Researcher: How does the starting nanobody sit on its target, an ASCH domain-containing protein from Geodermatophilus?

Target: MHRRYGLRTVALSGVDATGRRQTDHVLEGRKTAVVRPLLNPDGSTDPVERPGELLLAVDHAGRSVAVLRVETAGIAALDGLEEALRRADDPDADGHTAWAQTRRQEWSAAGHPVDGTAPVVWVRFQVIGRDDPETDGEP

Starting nanobody: QVQLVESGGGLVQAGGSLRLSCAASGFTVGQNRMAWYRQAPGKEREWVAAIRAIMGLTKYADSVKGRFTISRDNAKNTVYLQMNSLKPEDTAVYYCYVKRGTKYWGQGTQVTVSA

A model of the two together, with the target as the first chain:
């Protein structure tokens, strides 16, 4: 589990099914959930996010771009994830199969291969802080 | 309909103090990174200070550290720049700034520091 400024981080370095960055969807209010494998590659688990917990969204360049407040969280099998949660995670995915394939590919590339029966943690959140990446002049 | 309106600029003697205000509308200052920039005659606009949505963390340009303080009042939706120990080289138009996808600037407020 990675922390920054005392907050658990959420690495959103990837893209959605349409090639848009996940952090852009978060900052636009279109992405209101995240999904992660329950098991780490070493077989350990991190605690499930708790209601009211603050999370720090980190983009592809390692920048902290948003503060998220957890509303609800839980565990489900990847294949059993509710459609509403799938849509909250990626509103542009064309159905559950395409959504799950994108997530599994993303996790496999990061060393977390899973199948459809694997337990995943889902987290619904509200964006309570926005630090859109600064590109000019600020060290 | 994001809008930023600076005020509080003026003429002050070296060693003096001023407090700039930036009244914001169309968004919540406490949930966004807010910054001050300044532009002296004949120079490019330069970053001065920022306050982040993330934990209210502040950062300052080296030239103003220890003299300037950025703050905010979320109830008034306003950002401040307290400028102490002012020097002639602080003379500039000061701009309030926010990026929400698009970059938004205020109209600026003139600060003039006389020797």
């Amino acid at each position: 589990m990675h922390r920054r400024y005392g907050l658990r981080t959420v690495a959103l370095s990837g893209v959605d099914a349409t090639g848009r960055r996940q952090t852009d969807h978060v900052l636009e209010g279109r992405k209101t959930a995240v999904v992660r494998p329950l098991l780490n590659p070493d077989g350990s688990t991190d605690p499930v996010e708790r209601p009211g917990e603050l999370l720090l969204a980190v983009d592809h360049a390692g920048r902290s771009v948003a503060v998220l407040r957890v509303e609800t969280a839980g565990i489900a099998a990847l294949d059993g994830l509710e459609e509403a949660l799938r849509r909250a995670d990626d509103p542009d995915a064309d159905g559950h199969t395409a959504w799950a394939q994108t997530r599994r590919q993303e996790w496999s590339a990061a060393g977390h291969p899973v199948d459809g029966t694997a337990p995943v943690v889902w987290v619904r959140f509200q964006v309570i802080g926005r630090d859109d990446p600064e590109t000019d002049g600020e060290p | 309909q994001v809008q930023l309106v600076e005020s509080g600029g003026g003429l002050v003697q070296a060693g003096g103090s001023l407090r700039l205000s930036c009244a914001a509308s169309g968004f919540t200052v406490g949930q966004n990174r807010m910054a001050w920039y300044r532009q002296a005659p004949g120079k490019e606009r330069e970053w001065v200070a920022a306050i982040r949505a993330i934990m209210g963390l502040t950062k300052y340009a080296d030239s103003v550290k220890g003299r300037f303080t950025i703050s905010r009042d979320n109830a008034k939706n306003t950002v401040y720049l307290q400028m102490n120990s002012l020097k002639p080289e602080d003379t500039a138009v000061y701009y309030c700034y926010v990026k929400r996808g698009t970059k938004y600037w205020g109209q600026g407020t003139q600060v003039t520091v006389s020797a």

Modeller: Every structure and outcome here is a computed prediction, untested by experiment. Numbering is sequential along each chain, not by an antibody scheme. The binder's Gln31 and Arg33 pair backbone to backbone with target Arg130, on a strand, while its Ile54 nestles against target Tyr5, Leu56 and Val67. Binder Arg33, Arg52, Lys59 and Lys103 form salt bridges with the target's acidic tail.

Researcher: How does Gln31Asn, in CDR1, fare against this parent sequence?

Modeller: It is predicted to fare about equally, so the parent stays. The shorter amide still touches target Ile128, and the hydrogen bond to Arg130 survives, as it uses only backbone atoms.

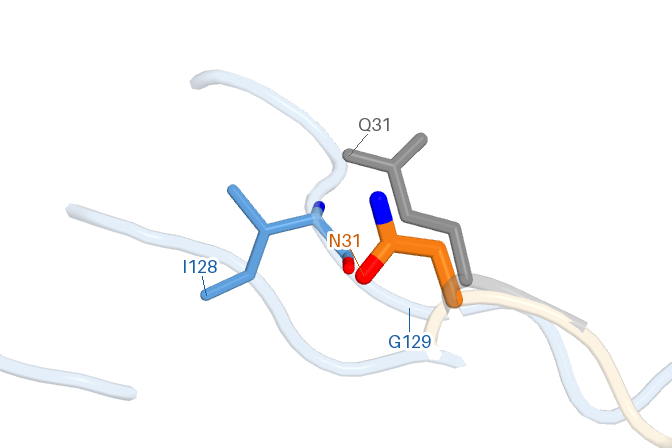
Gln31Asn near target Ile128 and Gly129, with the old side chain gray, the new one orange and target residues blue. Here and below, any dashes link polar atoms that lie close in one sampled model; only those that persist from model to model count as bonds in the text.

Researcher: Should I prioritize Ile54Trp, in CDR2?

Modeller: No, predicted binding falls sharply. Isoleucine fits a largely hydrophobic patch and hydrogen-bonds through its backbone to target Asp131. The mutant has no reliable placement, perhaps because the indole is too bulky.

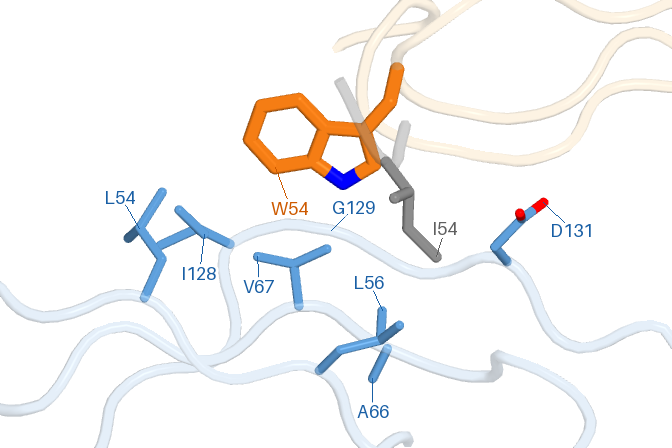
Ile54Trp with target Leu56, Val67, Ile128 and Asp131.

Researcher: Would dropping Lys99Ala, in CDR3, mean missing a better binder?

Modeller: No, drop it; modelled binding declines. Alanine still touches target Asp132, and binder Arg33 gains a hydrogen bond to target Thr135, but losing a positive charge beside the acidic tail probably costs more.

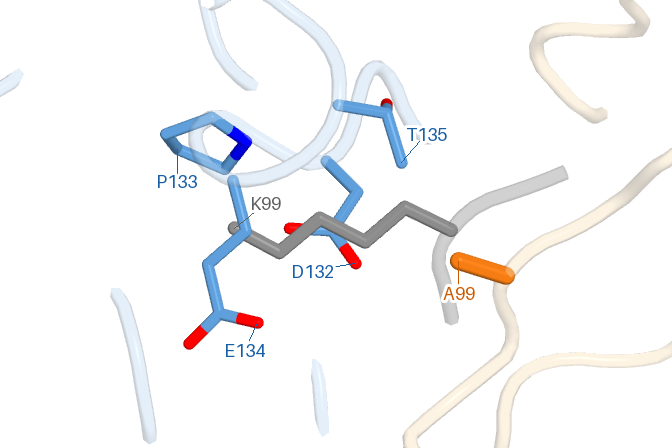
Lys99Ala with target Asp132, Glu134 and Thr135.

Researcher: How does Ala50Val+Tyr97Phe, in CDR2 and CDR3, compare?

Modeller: It comes out about level in the predictions and is not adopted. Position 50 only grazes target Glu138 either way. Phenylalanine keeps the packing on target Glu134 without the hydrogen bond, suggesting that bond matters little.

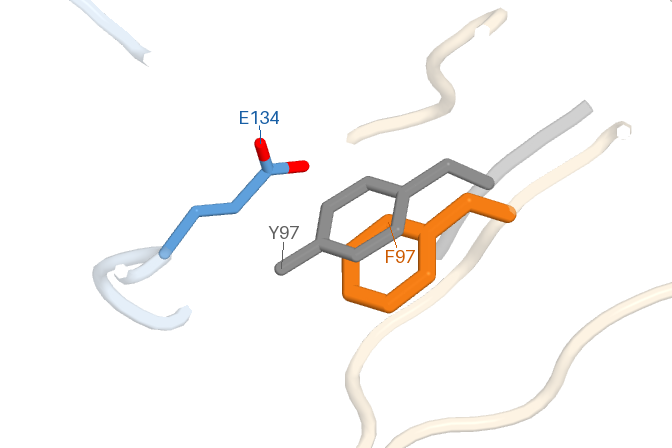
Tyr97Phe beside target Glu134.

Researcher: Does Asn32Gly, in CDR1, deserve priority?

Modeller: No, expected binding drops steeply, with no dependable pose. Asparagine only brushes target Arg130, so contacts don't explain this. Glycine may loosen the loop that pairs with the target strand.

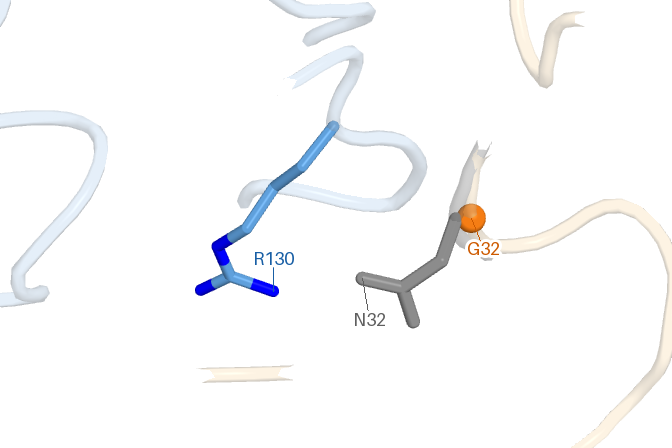
Asn32Gly beside target Arg130.

Researcher: I'm tempted to drop Ala53Tyr+Ile54Arg, in CDR2. Would I miss a better binder?

Modeller: No, predicted binding declines. The tyrosine lies against target Val67, Gly129 and Asp131, but the arginine retains only target Tyr5, and both backbone hydrogen bonds to Asp131 go. New CDR3 links to target Asp24 and Glu28 apparently don't compensate. Charge may suit the hydrophobic patch poorly, though neither substitution is tested alone.

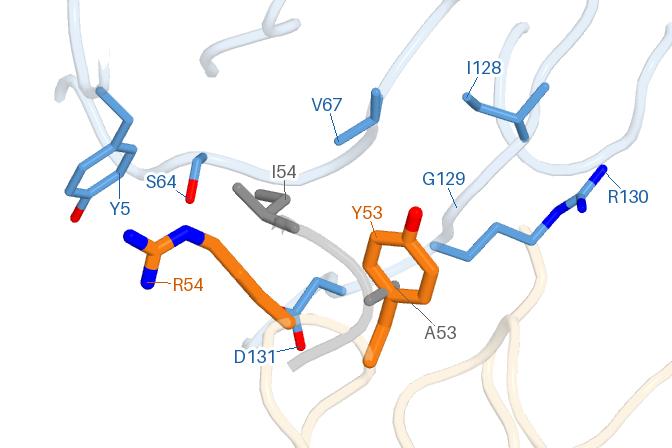
Ala53Tyr+Ile54Arg with target Tyr5, Val67, Gly129 and Asp131.

Researcher: Briefly, how does Tyr97Asp fare?

Modeller: About equally, by prediction, so the parent sequence stands. It trades packing and a hydrogen bond with target Glu134 for a like charge nearby. That sounds unfavorable, so this position seems to contribute little here.

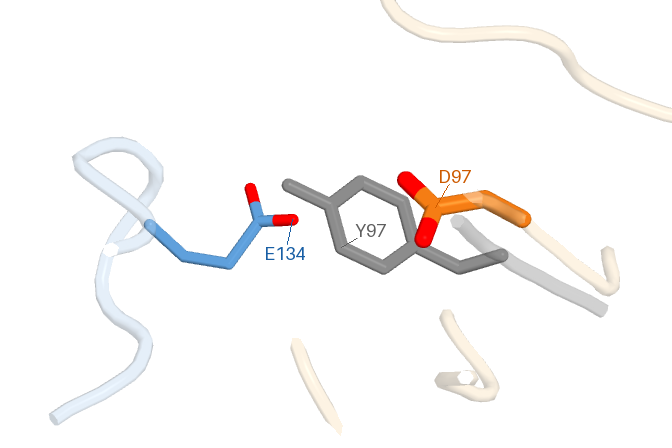
Tyr97Asp beside target Glu134.

Researcher: Should I prioritize Arg52Gly, in CDR2?

Modeller: Yes, predicted binding rises, and this becomes the parent sequence. It gives up a salt bridge to target Asp131 and a hydrogen bond to the Ser64 backbone. However, binder Ala53 now rests against Asp131, and binder Lys59 pairs with target Asp136. Removing the long side chain may let its neighbors settle better.

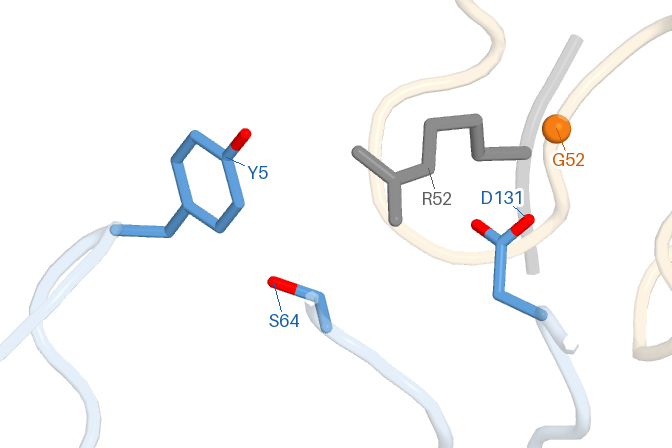
Arg52Gly with target Tyr5, Ser64 and Asp131.

Researcher: Would I lose a better binder by skipping Arg33Asn+Ala35Leu, in CDR1?

Modeller: No, computed binding is far weaker, and the mutant cannot be placed with confidence. In the parent, Arg33 forms salt bridges with target Asp131 and Asp136, which neutral asparagine cannot make. Ala35 just reaches target Thr135, where leucine might crowd. Either change could be responsible.

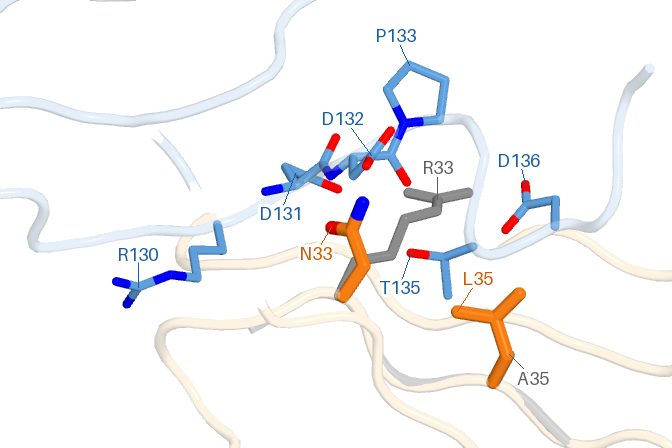
Arg33Asn+Ala35Leu laid onto the earlier design's pose, with target Asp131, Thr135 and Asp136.

Researcher: How does Gln31Tyr compare with the parent sequence?

Modeller: It is predicted to fare worse. It keeps the old contacts and adds target Leu54, but the binder shifts, and its Arg33 loses target Thr135 and Asp136. Accommodating the ring seems to weaken the hold on the tail.

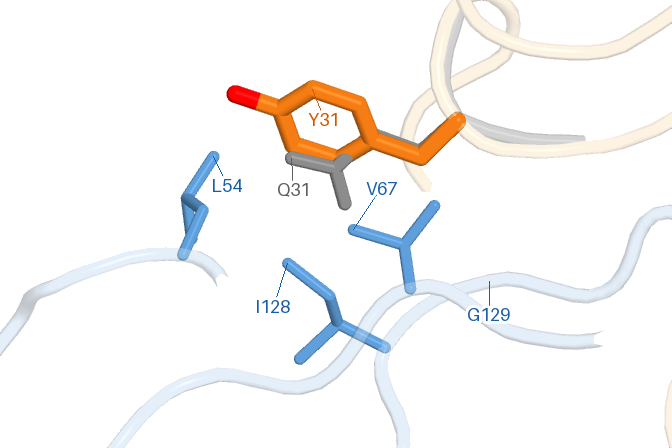
Gln31Tyr, with the old binder laid onto the new pose, near target Leu54, Val67 and Ile128.

Researcher: Is Arg33Thr+Ala53His, in CDR1 and CDR2, one to prioritize?

Modeller: No, modelled binding falls a long way, leaving no trustworthy pose. Threonine cannot replace arginine's salt bridges, and histidine may crowd target Asp131 where alanine fits. Their effects can't be separated.

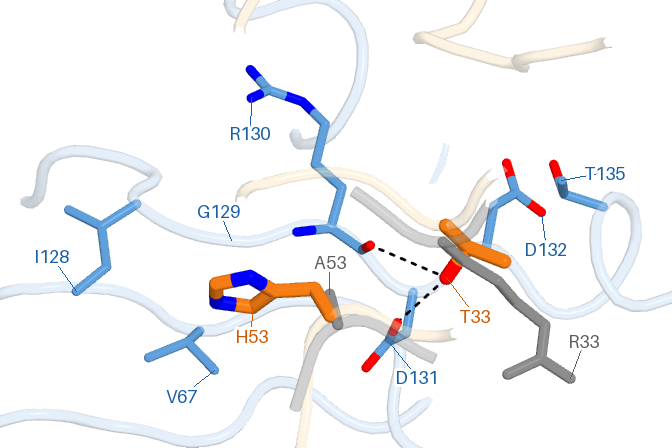
Arg33Thr+Ala53His with target Gly129, Arg130, Asp131 and Thr135.

Researcher: If I leave out Arg33Tyr, do I miss an improvement?

Modeller: No, predicted binding declines severely, again without a credible pose. This isolates position 33: even a large replacement fails, suggesting that arginine's charge and reach toward target Asp131 and Asp136 matter.

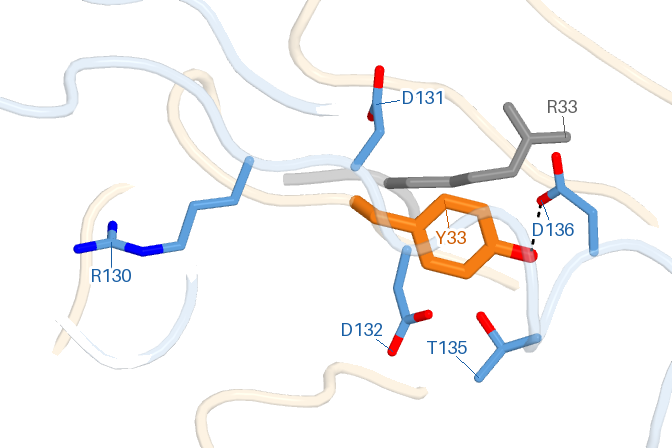
Arg33Tyr with target Arg130, Asp131 and Asp136.

Researcher: How does Leu57Ile+Lys99Arg, in CDR2 and CDR3, fare?

Modeller: Better, in the predictions, and both join the parent sequence. Lysine pairs with target Asp24, Asp132 and Glu134 but sits near the target's like-charged Arg21. Arginine instead bridges target Asp132 and Glu138 and lies against Glu134 and Thr135; its broad charged group may suit this acidic cluster. Isoleucine skims target Tyr5, where leucine has no steady contact. Neither substitution can take sole credit.

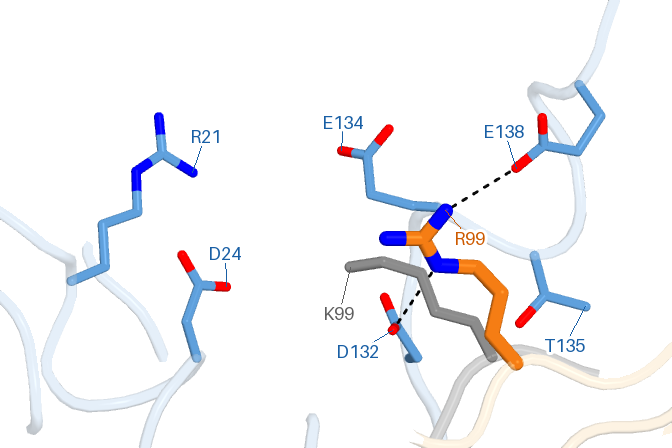
Lys99Arg with target Arg21, Asp24, Asp132, Glu134 and Glu138.

Researcher: Should I prioritize the reversal, Gly52Arg?

Modeller: No, expected binding falls sharply. The salt bridge to target Asp131 returns, but binder Tyr37 loses hydrogen bonds to the backbone of target Asp136 and Glu138. Arginine trails glycine in both backgrounds, possibly because it disturbs the fit elsewhere.

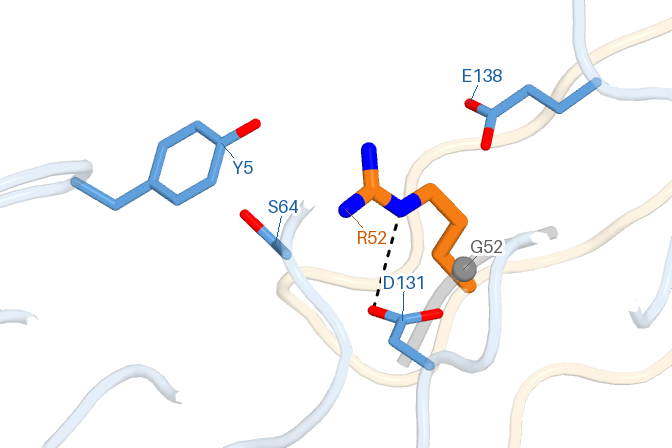
Gly52Arg with target Tyr5, Ser64, Asp131 and Glu138.

Researcher: Would cutting Asn32Gln+Ala50Lys from the panel cost me a better binder?

Modeller: No, computed binding is much weaker. Two glancing contacts grow closer: glutamine meets target Arg130, and lysine forms a salt bridge with target Asp136. Yet the pose moves, separating binder Trp47 from Asp136 and binder Gln31 from target Ile128. That rearrangement, from either substitution or both, may outweigh the gains.

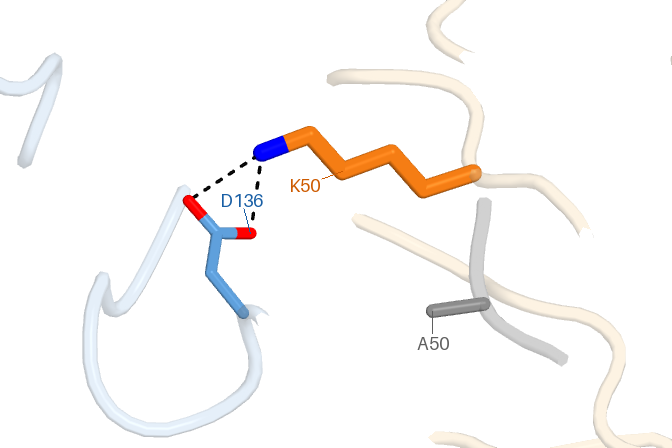
Ala50Lys beside target Asp136.

Researcher: How does Met55Leu, in CDR2, fare?

Modeller: It is predicted to fare better and is carried forward. Methionine touches target Tyr5, while leucine also reaches target Leu7, so its branched shape may fit this hydrophobic surface more closely. Nearby, binder Ile54 leaves target Tyr5 and Leu56 and picks up Ile128.

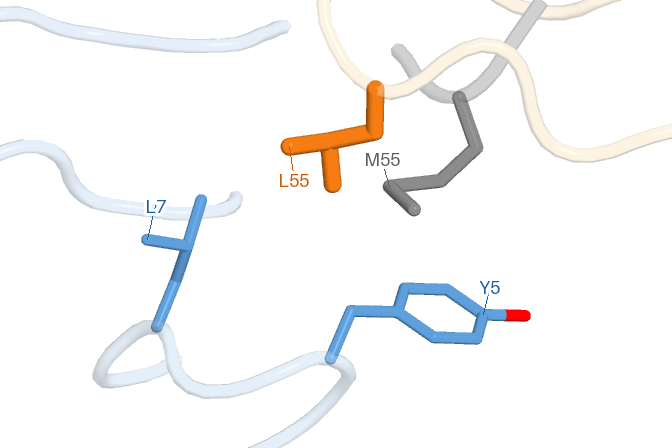
Met55Leu with target Tyr5 and Leu7.

Researcher: Which design is best overall?

Modeller: The one carrying Arg52Gly+Met55Leu+Leu57Ile+Lys99Arg, which is predicted to bind far better than the start, with a confidently modelled interface.

Final nanobody: QVQLVESGGGLVQAGGSLRLSCAASGFTVGQNRMAWYRQAPGKEREWVAAIGAILGITKYADSVKGRFTISRDNAKNTVYLQMNSLKPEDTAVYYCYVRRGTKYWGQGTQVTVSA

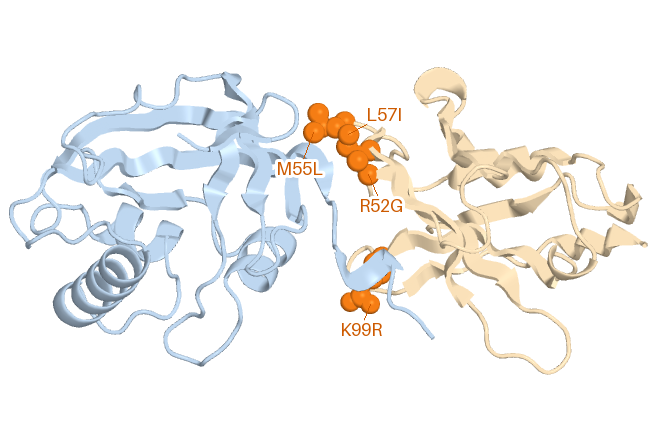
The final complex, with the target pale blue, the binder pale orange and side chains that differ from the start as orange spheres.

Researcher: What does this target want from a binder?

Modeller: The predictions favor backbone pairing with target Arg130 through binder positions 31 and 33, with Asn32 kept between them. They also favor positive charges along the acidic tail: above all binder Arg33 against target Asp131 and Asp136, supported by the binder's Lys59, Arg99 and Lys103. Framework Tyr37, Trp47 and Trp105 cradle that tail.

In CDR2, they favor glycine at 52, a small alanine at 53, and branched aliphatic residues at 54, 55 and 57, facing target Tyr5, Leu7, Val67 and Ile128. Binder position 97 looks tolerant, at least in the starting background.

They disfavor replacing the binder's Arg33, or putting tyrosine at 31, glycine at 32, tryptophan at 54 or alanine at 99. Positive charge is not welcome everywhere either: arginine at 52 lowers predicted binding despite its salt bridge, and the double mutants carrying Lys50 or Arg54 lose ground too.